The target is the KH-like domain of the GTPase Der from Roseobacter denitrificans.

Target sequence: RRVTTAQLNRWLAGMLEAHPPPAPQGKRIKLRYMTQAKTRPPGFVVMCSHPDKVPDSYNRYLVNGLRLDFDMPGTPIRLWMRGQNDA

Starting antibody Fv, with its heavy chain (HC) and light chain (LC) each numbered sequentially: VH: EVQLVQSGAEVKKPGASVKVSCKASGYTFRFFSIHWVRQAPGQGLEWIGGILLLNNLIKYRQKFQGRVTMTADTSTSTVYMELSSLRSEDTAVYYCARTDVGLQDGELILYTDVWGQGTLVTVSS VL: DVQVTQSPSSLSASVGDRVTITCRSSQSVSDGDGESHFSWYLHKPGKAPQLLIYEISNRFSGVPDRFSGSGSGTDFTLTISSLQPEDFATYYCMQYHDMRMTFGQGTKVEIK

Here is the predicted structure of the unmutated complex.
């Protein structure tokens, strides 16, 4: 299934408002925007400030949200964190 | 075309409950927050609570905790606010309002742009 | 708990006057990162509140250029550069944090 970039980023804003990413060692993780890179299986890229600091639990939070909110139950979903590290 | 339409005025006795509805149209209901704000006579705006519809995250002002319940029906794009154990000081105009949450370069951008017309709730013996 | 103190509570002004309304937030609600979602509203009797300024200084669509917002830290200001007849109303600031709204007490702008 294909989700538009506009839909993804509106969805991401809501997920961030509900549960912001953790701030390990006081470093705030900024998720800047999201795109869908692949459709079979659905694959998504999140551009962020500290991709190496995003915990697996937060990745699962986003993947579970994608599955629920875009009606992809039982679908394998790939999610990648990428970014320019501002550190 | 974006609208929030609230249910009509209510007259209640002390100790009763009131349930106000807020029907949304003209936008994708699930992706916005809905907040309830009231204004009692001679008073300013007072936030009651809000619901983030995407995951049903609900926050209430502590003052109302235990007396207020917010629910949503996504099939009808309607949010409800129920206030129980009514007192005379609960007499107010109750507004629902939509908060848009966007994302710009890692920062959330929030604004509360659409308001319902208001619902007068009068609590009198 | 965040408190937002708005001043003045009321003022009298003439058409063409410059009007300044201030709000002060008591503190950040979060872990000290201090992200402020600060906005201003206009409210007339019998009407719903109307958004004027969001994110401290951005005019909402259709809001005239005479309205401007500014501020940083805990101090925020709404300025009306040349008051017009339709601007006589009550004005509120609001701080939004963690899905919670905190309104200032309001400023009633009355005709002199």
């Amino acid at each position: 299934r294909r989700v538009t970039t506009a839909q993804l980023n509106r969805w991401l804003a809501g997920m961030l408002e509900a549960h912001p990413p953790p701030a390990p060692q006081g470093k705030r993780i900024k998720l800047r925007y999201m795109t869908q890179a692949k459709t079979r299986p659905p694959g998504f890229v999140v551009m962020c400030s500290h991709p190496d600091k995003v915990p697996d639990s937060y990745n699962r939070y986003l993947v579970n949200g994608l599955r629920l909110d875009f009606d992809m139950p039982g679908t394998p979903i790939r999610l990648w964190m990428r970014g320019q590290n501002d550190a | 075309e974006v609208q929030l339409v609230q249910s009509g005025a209510e007259v209640k006795k002390p100790g009763a409950s009131v349930k106000v509805s807020c029907k949304a149209s003209g936008y994708t209901f699930r992706f916005f927050s809905i907040h309830w704000v009231r204004q009692a006579p001679g008073q300013g705006l007072e936030w009651i609570g809000g619901i983030l519809l995407l995951n049903n995250l609900i926050k209430y002002r502590q003052k109302f905790q235990g007396r207020v319940t917010m629910t949503a029906d996504t099939s009808t794009s309607t949010v409800y606010m129920e206030l129980s154990s009514l007192r005379s000081e609960d007499t107010a105009v109750y507004y629902c309002a939509r908060t848009d949450v966007g994302l710009q370069d890692g920062e959330l951008i929030l604004y509360t742009d659409v308001w319902g017309q208001g619902t007068l709730v009068t609590v009198s013996s | 708990d965040v408190q937002v103190t708005q001043s003045p509570s009321s003022l009298s002004a003439s058409v063409g006057d410059r009007v300044t309304i201030t709000c002060r937030s008591s503190q950040s609600v979060s872990d000290g990162d201090g992200e402020s979602h600060f906005s201003w509203y206009l409210h007339k009797p019998g009407k719903a509140p109307q958004l004027l300024i969001y994110e401290i200084s951005n005019r909402f669509s259709g809001v005239p250029d005479r309205f401007s917002g500014s501020g940083s830290g805990t101090d925020f200001t709404l300025t009306i550069s040349s008051l017009q007849p339709e601007d006589f109303a009550t004005y509120y600031c609001m701080q939004y944090h963690d899905m919670r709204m905190t309104f200032g007490q309001g400023t009633k702008v009355e005709i002199k």

All structures and binding outcomes here come from computation, and none has been measured.

## Design 1: HC 32, HC 108 and LC 96

With tyrosine in place of HC Phe32, tryptophan in place of HC Leu108 and arginine in place of LC Tyr96, predicted binding is weaker than for the starting antibody, which remains the parent. In the parent, the phenylalanine rests on target Arg10, the leucine covers target Ala13, Leu16 and Glu17, and the tyrosine hydrogen-bonds to Glu17. All three replacements thus affect contacts with one helix, but the variant cannot be placed reliably enough to show which is at fault.

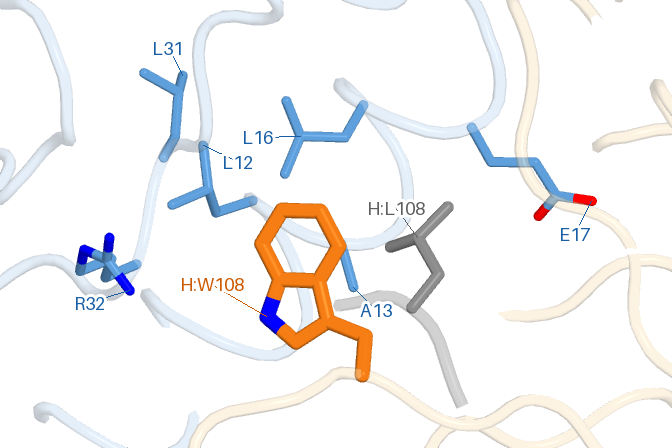
Tryptophan (new, orange) in place of HC Leu108 (old, gray), overlaid on the parent's pose near target Ala13, Leu16 and Glu17 (blue). The close-ups each come from a single predicted structure, whose polar contacts are dashed; the discussion ignores those that don't recur across predictions.

## Design 2: HC 101

Tyrosine in place of HC Val101 is predicted to be deleterious. This CDR-H3 valine lies against target Ala13 while its backbone hydrogen-bonds to target Arg10. The variant's binding mode is uncertain, leaving the loss unexplained.

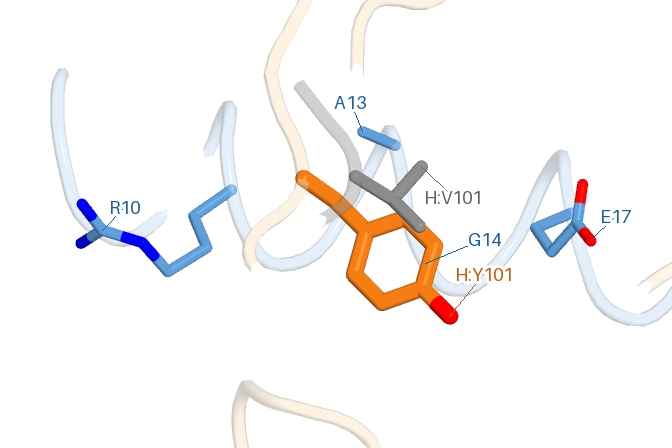
Tyrosine in place of HC Val101, with target Arg10, Ala13, Gly14 and Glu17.

## Design 3: HC 55

Arginine in place of HC Asn55 makes predicted binding far stronger, and this design becomes the parent. The asparagine, in CDR-H2, only grazes target Ala18 and Tyr61. Arginine lies along target Met15 and Ala18 and forms a salt bridge with Asp69, while HC Phe31 gains contact with target Trp11. Arginine probably suits the site because its long stem covers nonpolar surface while carrying a positive charge to the carboxylate.

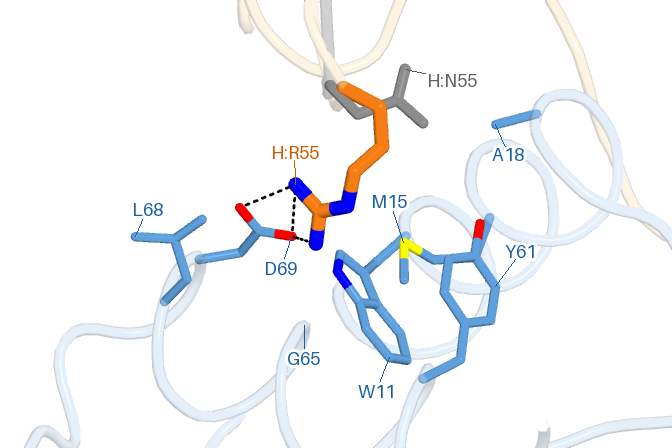
Arginine in place of HC Asn55, with target Met15, Ala18, Tyr61 and Asp69.

## Design 4: HC 55, HC 108 and LC 35

A design with asparagine in place of HC Arg55, phenylalanine in place of HC Leu108 and valine in place of LC Glu35 greatly underperforms in silico. No dependable pose emerges, but the replacements remove the charges that pair with target Asp69 and Arg28. Undoing design 3 could alone account for much of the loss.

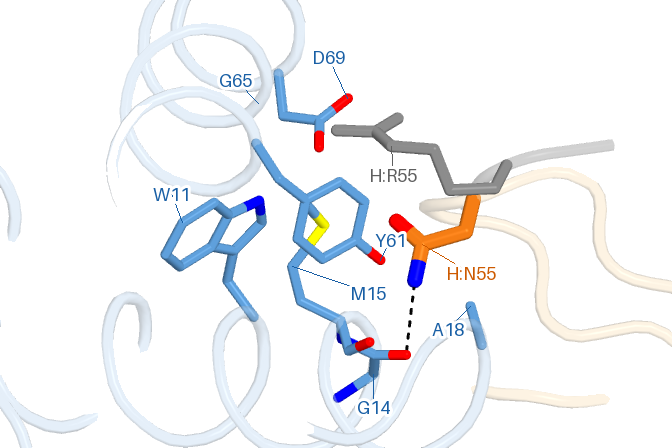
Asparagine in place of HC Arg55, with target Met15, Ala18 and Asp69.

## Design 5: HC 55, 103 and 106

Leucine in place of HC Arg55, arginine in place of HC Leu103 and proline in place of HC Gly106 give a design far inferior by the score. Its pose is unresolved, so the only clues come from the parent. The salt bridge to target Asp69 can no longer form, and a charge replaces the leucine lying against target Leu12, Leu16 and Arg32. Proline may also strain the loop where the glycine backbone bonds to target Arg28.

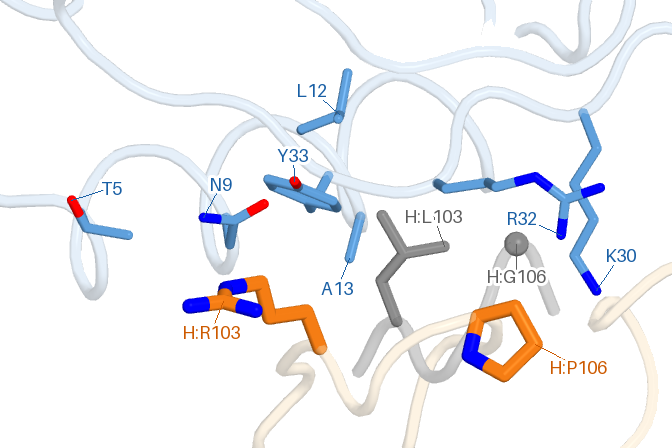
Arginine in place of HC Leu103 and proline in place of HC Gly106, with target Leu12, Lys30 and Arg32.

## Design 6: HC 30, 100 and 103

With asparagine in place of HC Arg30 and tryptophan in place of both HC Asp100 and HC Leu103, predicted binding is much weaker. HC Trp103 spreads over the target from Asn9 to Leu16 and onto Leu31 and Arg32. However, HC 30 loses its hydrogen bond to the target Asp69 backbone, and HC 100 its salt bridge to target Arg10. Broad new contact in one place apparently fails to offset losses elsewhere.

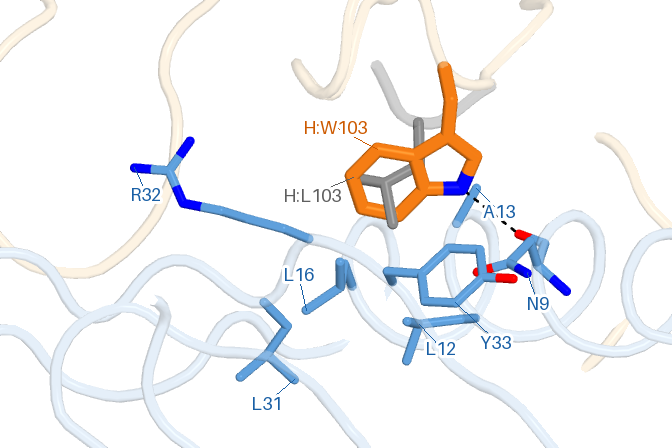
Tryptophan in place of HC Leu103, with target Asn9, Leu12, Leu16 and Arg32.

## Design 7: HC 30, 54 and 106

Tryptophan in place of both HC Arg30 and HC Gly106, with asparagine in place of HC Leu54, is predicted to be deleterious. The leucine covers target Trp11, Gly14 and Met15, a nonpolar patch that asparagine hardly reaches. The hydrogen bonds from HC 30 and HC 106 also disappear, and HC Leu103 leaves target Leu12 and Leu16. New packing of HC Trp106 against target Tyr33 seems too little compensation.

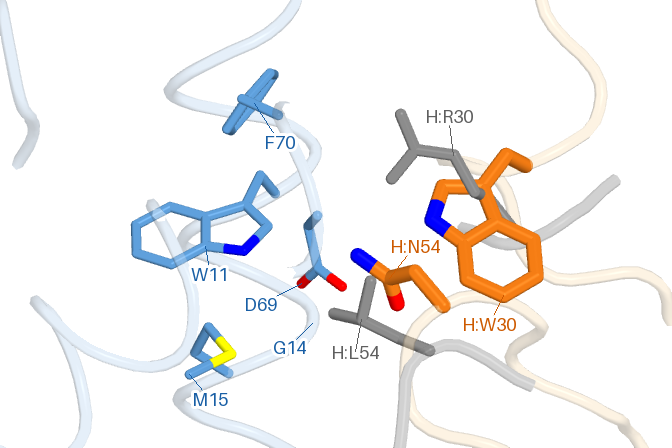
Asparagine in place of HC Leu54 and tryptophan in place of HC Arg30, with target Trp11, Met15 and Asp69.

## Design 8: HC 52, HC 103 and LC 35

Asparagine in place of HC Leu52, glutamine in place of HC Leu103 and arginine in place of LC Glu35 are together predicted to be neutral. HC 52 trades packing against target Ala18 for hydrogen bonds to Glu17 and the Gly14 backbone, and HC 103 shifts to target Tyr33. LC 35 loses its salt bridge to target Arg28, while HC Glu107 gains one to target Arg32. These changes may cancel, and the parent is retained.

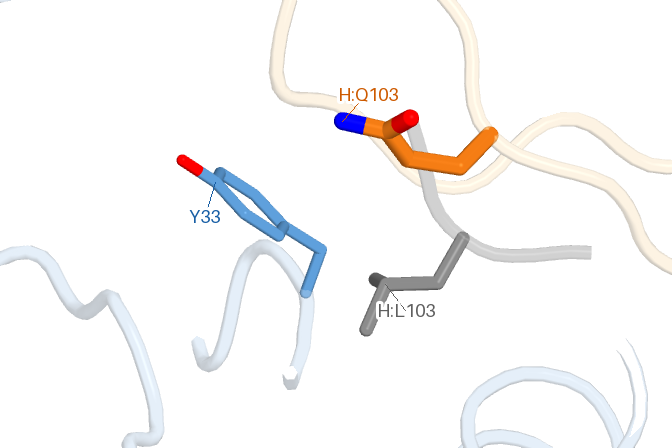
Glutamine in place of HC Leu103 near target Tyr33, with the parent overlaid on the new pose.

## Design 9: HC 30, HC 105 and LC 96

Combining asparagine in place of both HC Arg30 and HC Asp105 with proline in place of LC Tyr96 makes predicted binding far weaker. Hydrogen bonds to target Glu17 and the Asp69 backbone vanish, and the salt bridge from HC 105 to target Arg32 becomes an ordinary hydrogen bond. Several polar links suffer at once, so their individual costs are unknown.

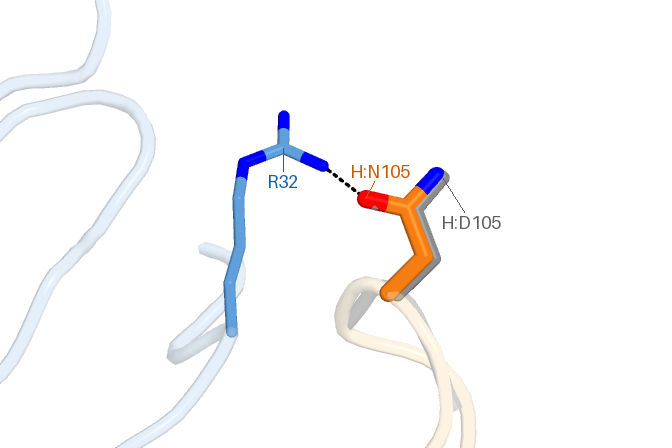
Asparagine in place of HC Asp105, with target Arg32.

## Design 10: HC 101

Tyrosine in place of HC Val101, now alongside HC Arg55, is predicted to be neutral and is not kept. The ring retains contact with target Ala13 and reaches Glu17, but packing elsewhere against target Trp11, Ala18 and Arg32 is lost. The contrast with design 2 shows that a replacement's outcome can depend on its parent.

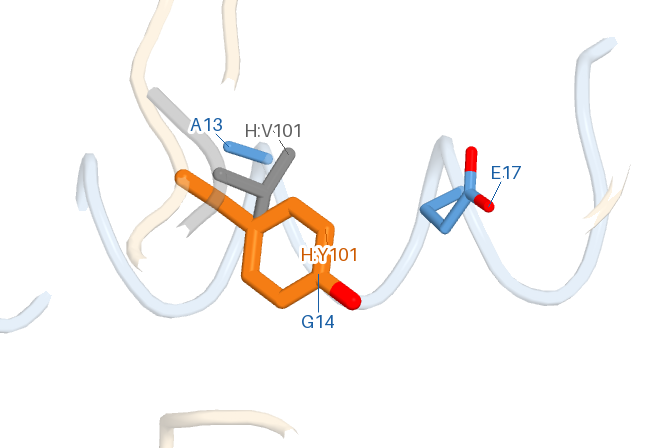
Tyrosine in place of HC Val101, with target Ala13, Gly14 and Glu17.

## Design 11: HC 110

Isoleucine in place of HC Leu110 leaves predicted binding about the same, and the parent stays. Both isomers only brush target Glu17, so a conservative change at this marginal contact probably has little to act on.

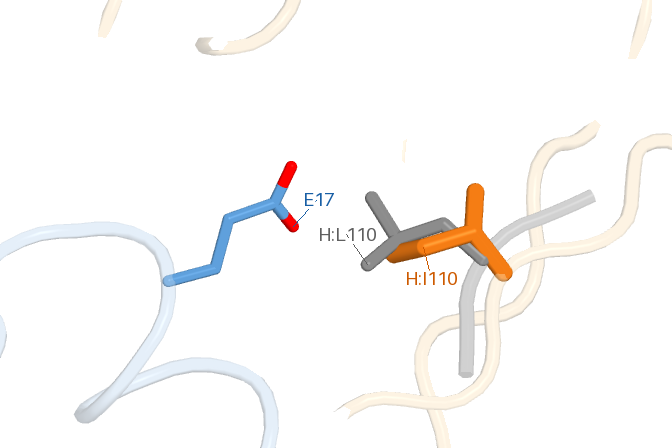
Isoleucine in place of HC Leu110, with target Glu17.

## Design 12: HC 101

With histidine in place of HC Val101, the design is level with the parent by the score and is set aside. Histidine covers target Ala13 and Gly14 and hydrogen-bonds to Glu17. Meanwhile HC Leu57 leaves target Ala18 and HC Leu108 leaves target Leu16, which may offset the new bond.

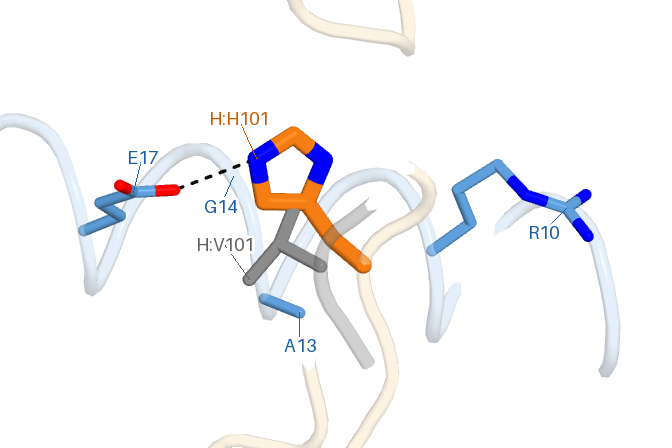
Histidine in place of HC Val101, with target Ala13, Gly14 and Glu17.

## Design 13: HC 30, 55 and 108

Lysine in place of HC Arg30, leucine in place of HC Arg55 and valine in place of HC Leu108 are together predicted to be strongly deleterious. HC Leu55 still meets target Met15 but cannot pair with Asp69, and the lysine touches Asp69 without the former hydrogen bond. The shorter valine retains only target Leu16. Like designs 4 and 5, this is consistent with a need for the charge at HC 55, although it does not isolate it.

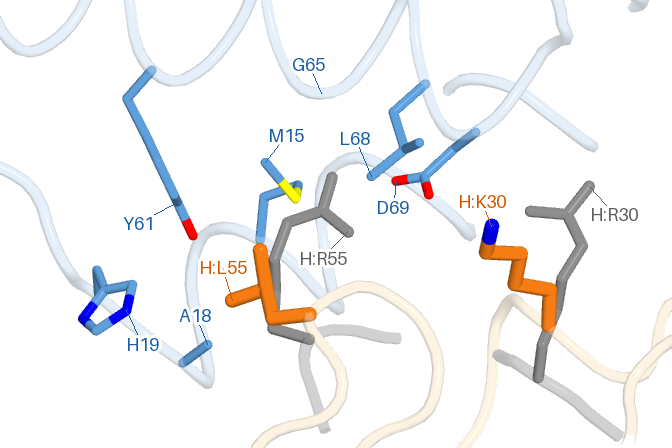
Leucine in place of HC Arg55 and lysine in place of HC Arg30, with target Met15, Tyr61 and Asp69.

## Design 14: HC 108

Aspartate in place of HC Leu108 underperforms by a wide margin in silico. Leucine spans target Ala13, Leu16 and Glu17, whereas aspartate makes no lasting contact. The likely cause is lost hydrophobic packing, compounded by a negative charge near that glutamate.

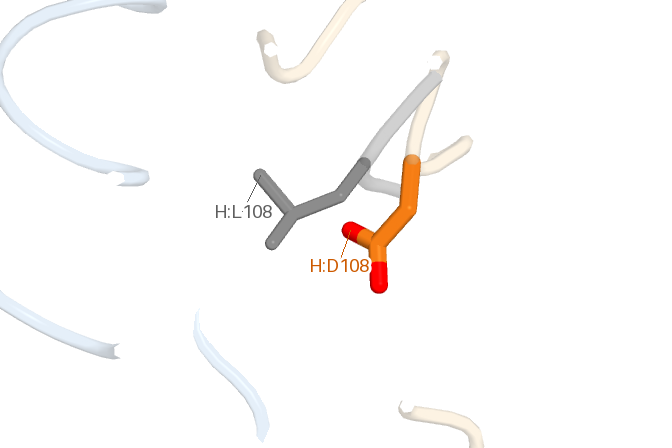
Aspartate in place of HC Leu108, with the parent overlaid on the new pose.

## Design 15: HC 32, 57 and 103

Glutamine in place of HC Phe32, lysine in place of HC Leu57 and tyrosine in place of HC Leu103 leave predicted binding essentially unchanged, and none is kept. HC 32 only skims target Arg10 either way, while the lysine adds hydrogen bonds to the backbone of target Glu17 and Ala18. These may balance lost packing on the helix, as HC 103 moves to target Tyr33 and HC Leu108 leaves target Leu16 and Glu17.

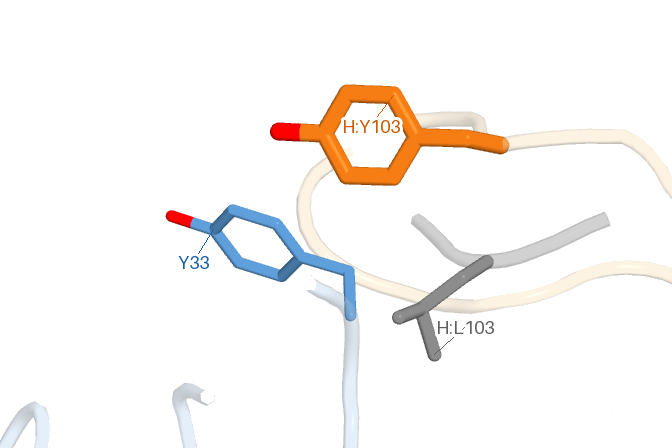
Tyrosine in place of HC Leu103 near target Tyr33, with the parent overlaid on the new pose.

## Design 16: LC 99

Arginine in place of LC Met99 is predicted to be beneficial, and this design becomes the parent. Both side chains reach from CDR-L3 to lie against target Glu17, so the contacts do not explain the gain. A positive charge near the glutamate may help, although no salt bridge appears.

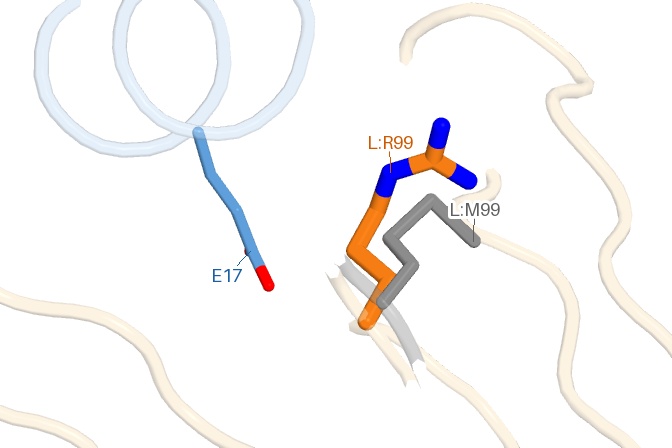
Arginine in place of LC Met99, with target Glu17.

## Design 17: HC 101

Tyrosine in place of HC Val101, this time with LC Arg99 present, is predicted to be neutral, leaving the parent unchanged. The ring extends from target Ala13 to Gly14 and Glu17. In what looks like an even trade, HC Leu103 exchanges target Arg32 for Ala13, and HC Leu108 loses target Leu16.

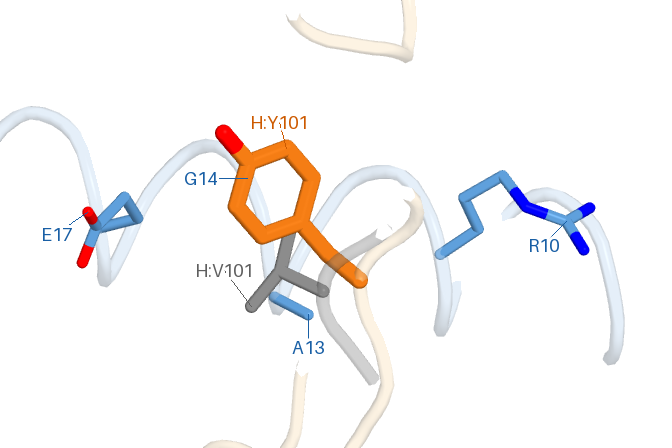
Tyrosine in place of HC Val101, with target Arg10, Ala13, Gly14 and Glu17.

## Design 18: HC 32, 100 and 101

With tyrosine in place of both HC Phe32 and HC Val101, and valine in place of HC Asp100, the design outperforms the parent in silico and is kept. HC 32 stays against target Arg10, and HC 100 exchanges its salt bridge with that residue for packing. HC Tyr101 covers the same surface as in design 17, but its backbone now hydrogen-bonds to target Arg10. Because that tyrosine alone is neutral, the gain seems to need one or both of the other replacements, perhaps to seat the loop more favorably.

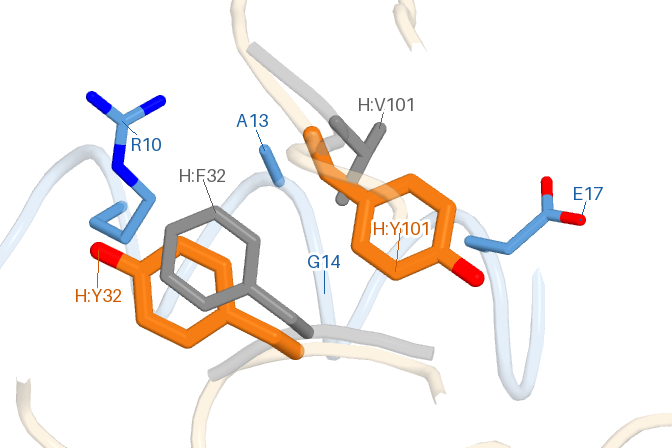
Tyrosine in place of both HC Val101 and HC Phe32, with target Arg10, Ala13, Gly14 and Glu17.

## What the predictions favor

Design 18 is the best overall, with predicted binding far stronger than at the start. It carries HC Tyr32, Arg55, Val100 and Tyr101, together with LC Arg99.

Final sequence: VH: EVQLVQSGAEVKKPGASVKVSCKASGYTFRFYSIHWVRQAPGQGLEWIGGILLLRNLIKYRQKFQGRVTMTADTSTSTVYMELSSLRSEDTAVYYCARTVYGLQDGELILYTDVWGQGTLVTVSS VL: DVQVTQSPSSLSASVGDRVTITCRSSQSVSDGDGESHFSWYLHKPGKAPQLLIYEISNRFSGVPDRFSGSGSGTDFTLTISSLQPEDFATYYCMQYHDRRMTFGQGTKVEIK

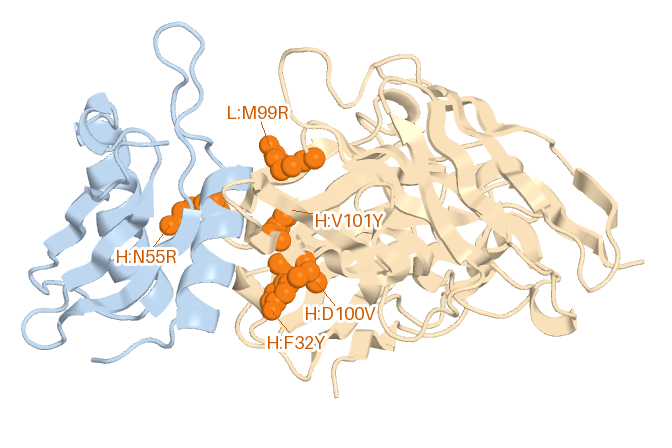
The final complex, with the target pale blue, the binder pale orange and the side chains that differ from the start as orange spheres.

The predictions favor hydrophobic cover along the target helix from Arg10 to Ala18. Leucines at HC 52, 54, 57, 103 and 108 supply it, with aromatic rings at HC 31, 32 and 101. HC 52, 57 and 103 accept more polar residues in combinations that make alternative contacts, and target Arg10 can be met by aspartate or, in the final combination, valine at HC 100.

Around this surface, the predictions favor complementary charges and hydrogen bonds. The clearest case is arginine at HC 55, which crosses target Met15 to pair with Asp69, while HC Arg30 bonds to that residue's backbone. Target Glu17 is served by tyrosine at LC 96 and arginine at LC 99, and the basic target loop bearing Arg28 and Lys30 by glutamates at HC 107 and LC 35.

The main things to avoid are giving up arginine at HC 55 and placing aspartate at HC 108. Designs that replace HC Arg30, HC Leu54 or LC Tyr96 are also predicted to bind more weakly, although that evidence comes only from combined replacements.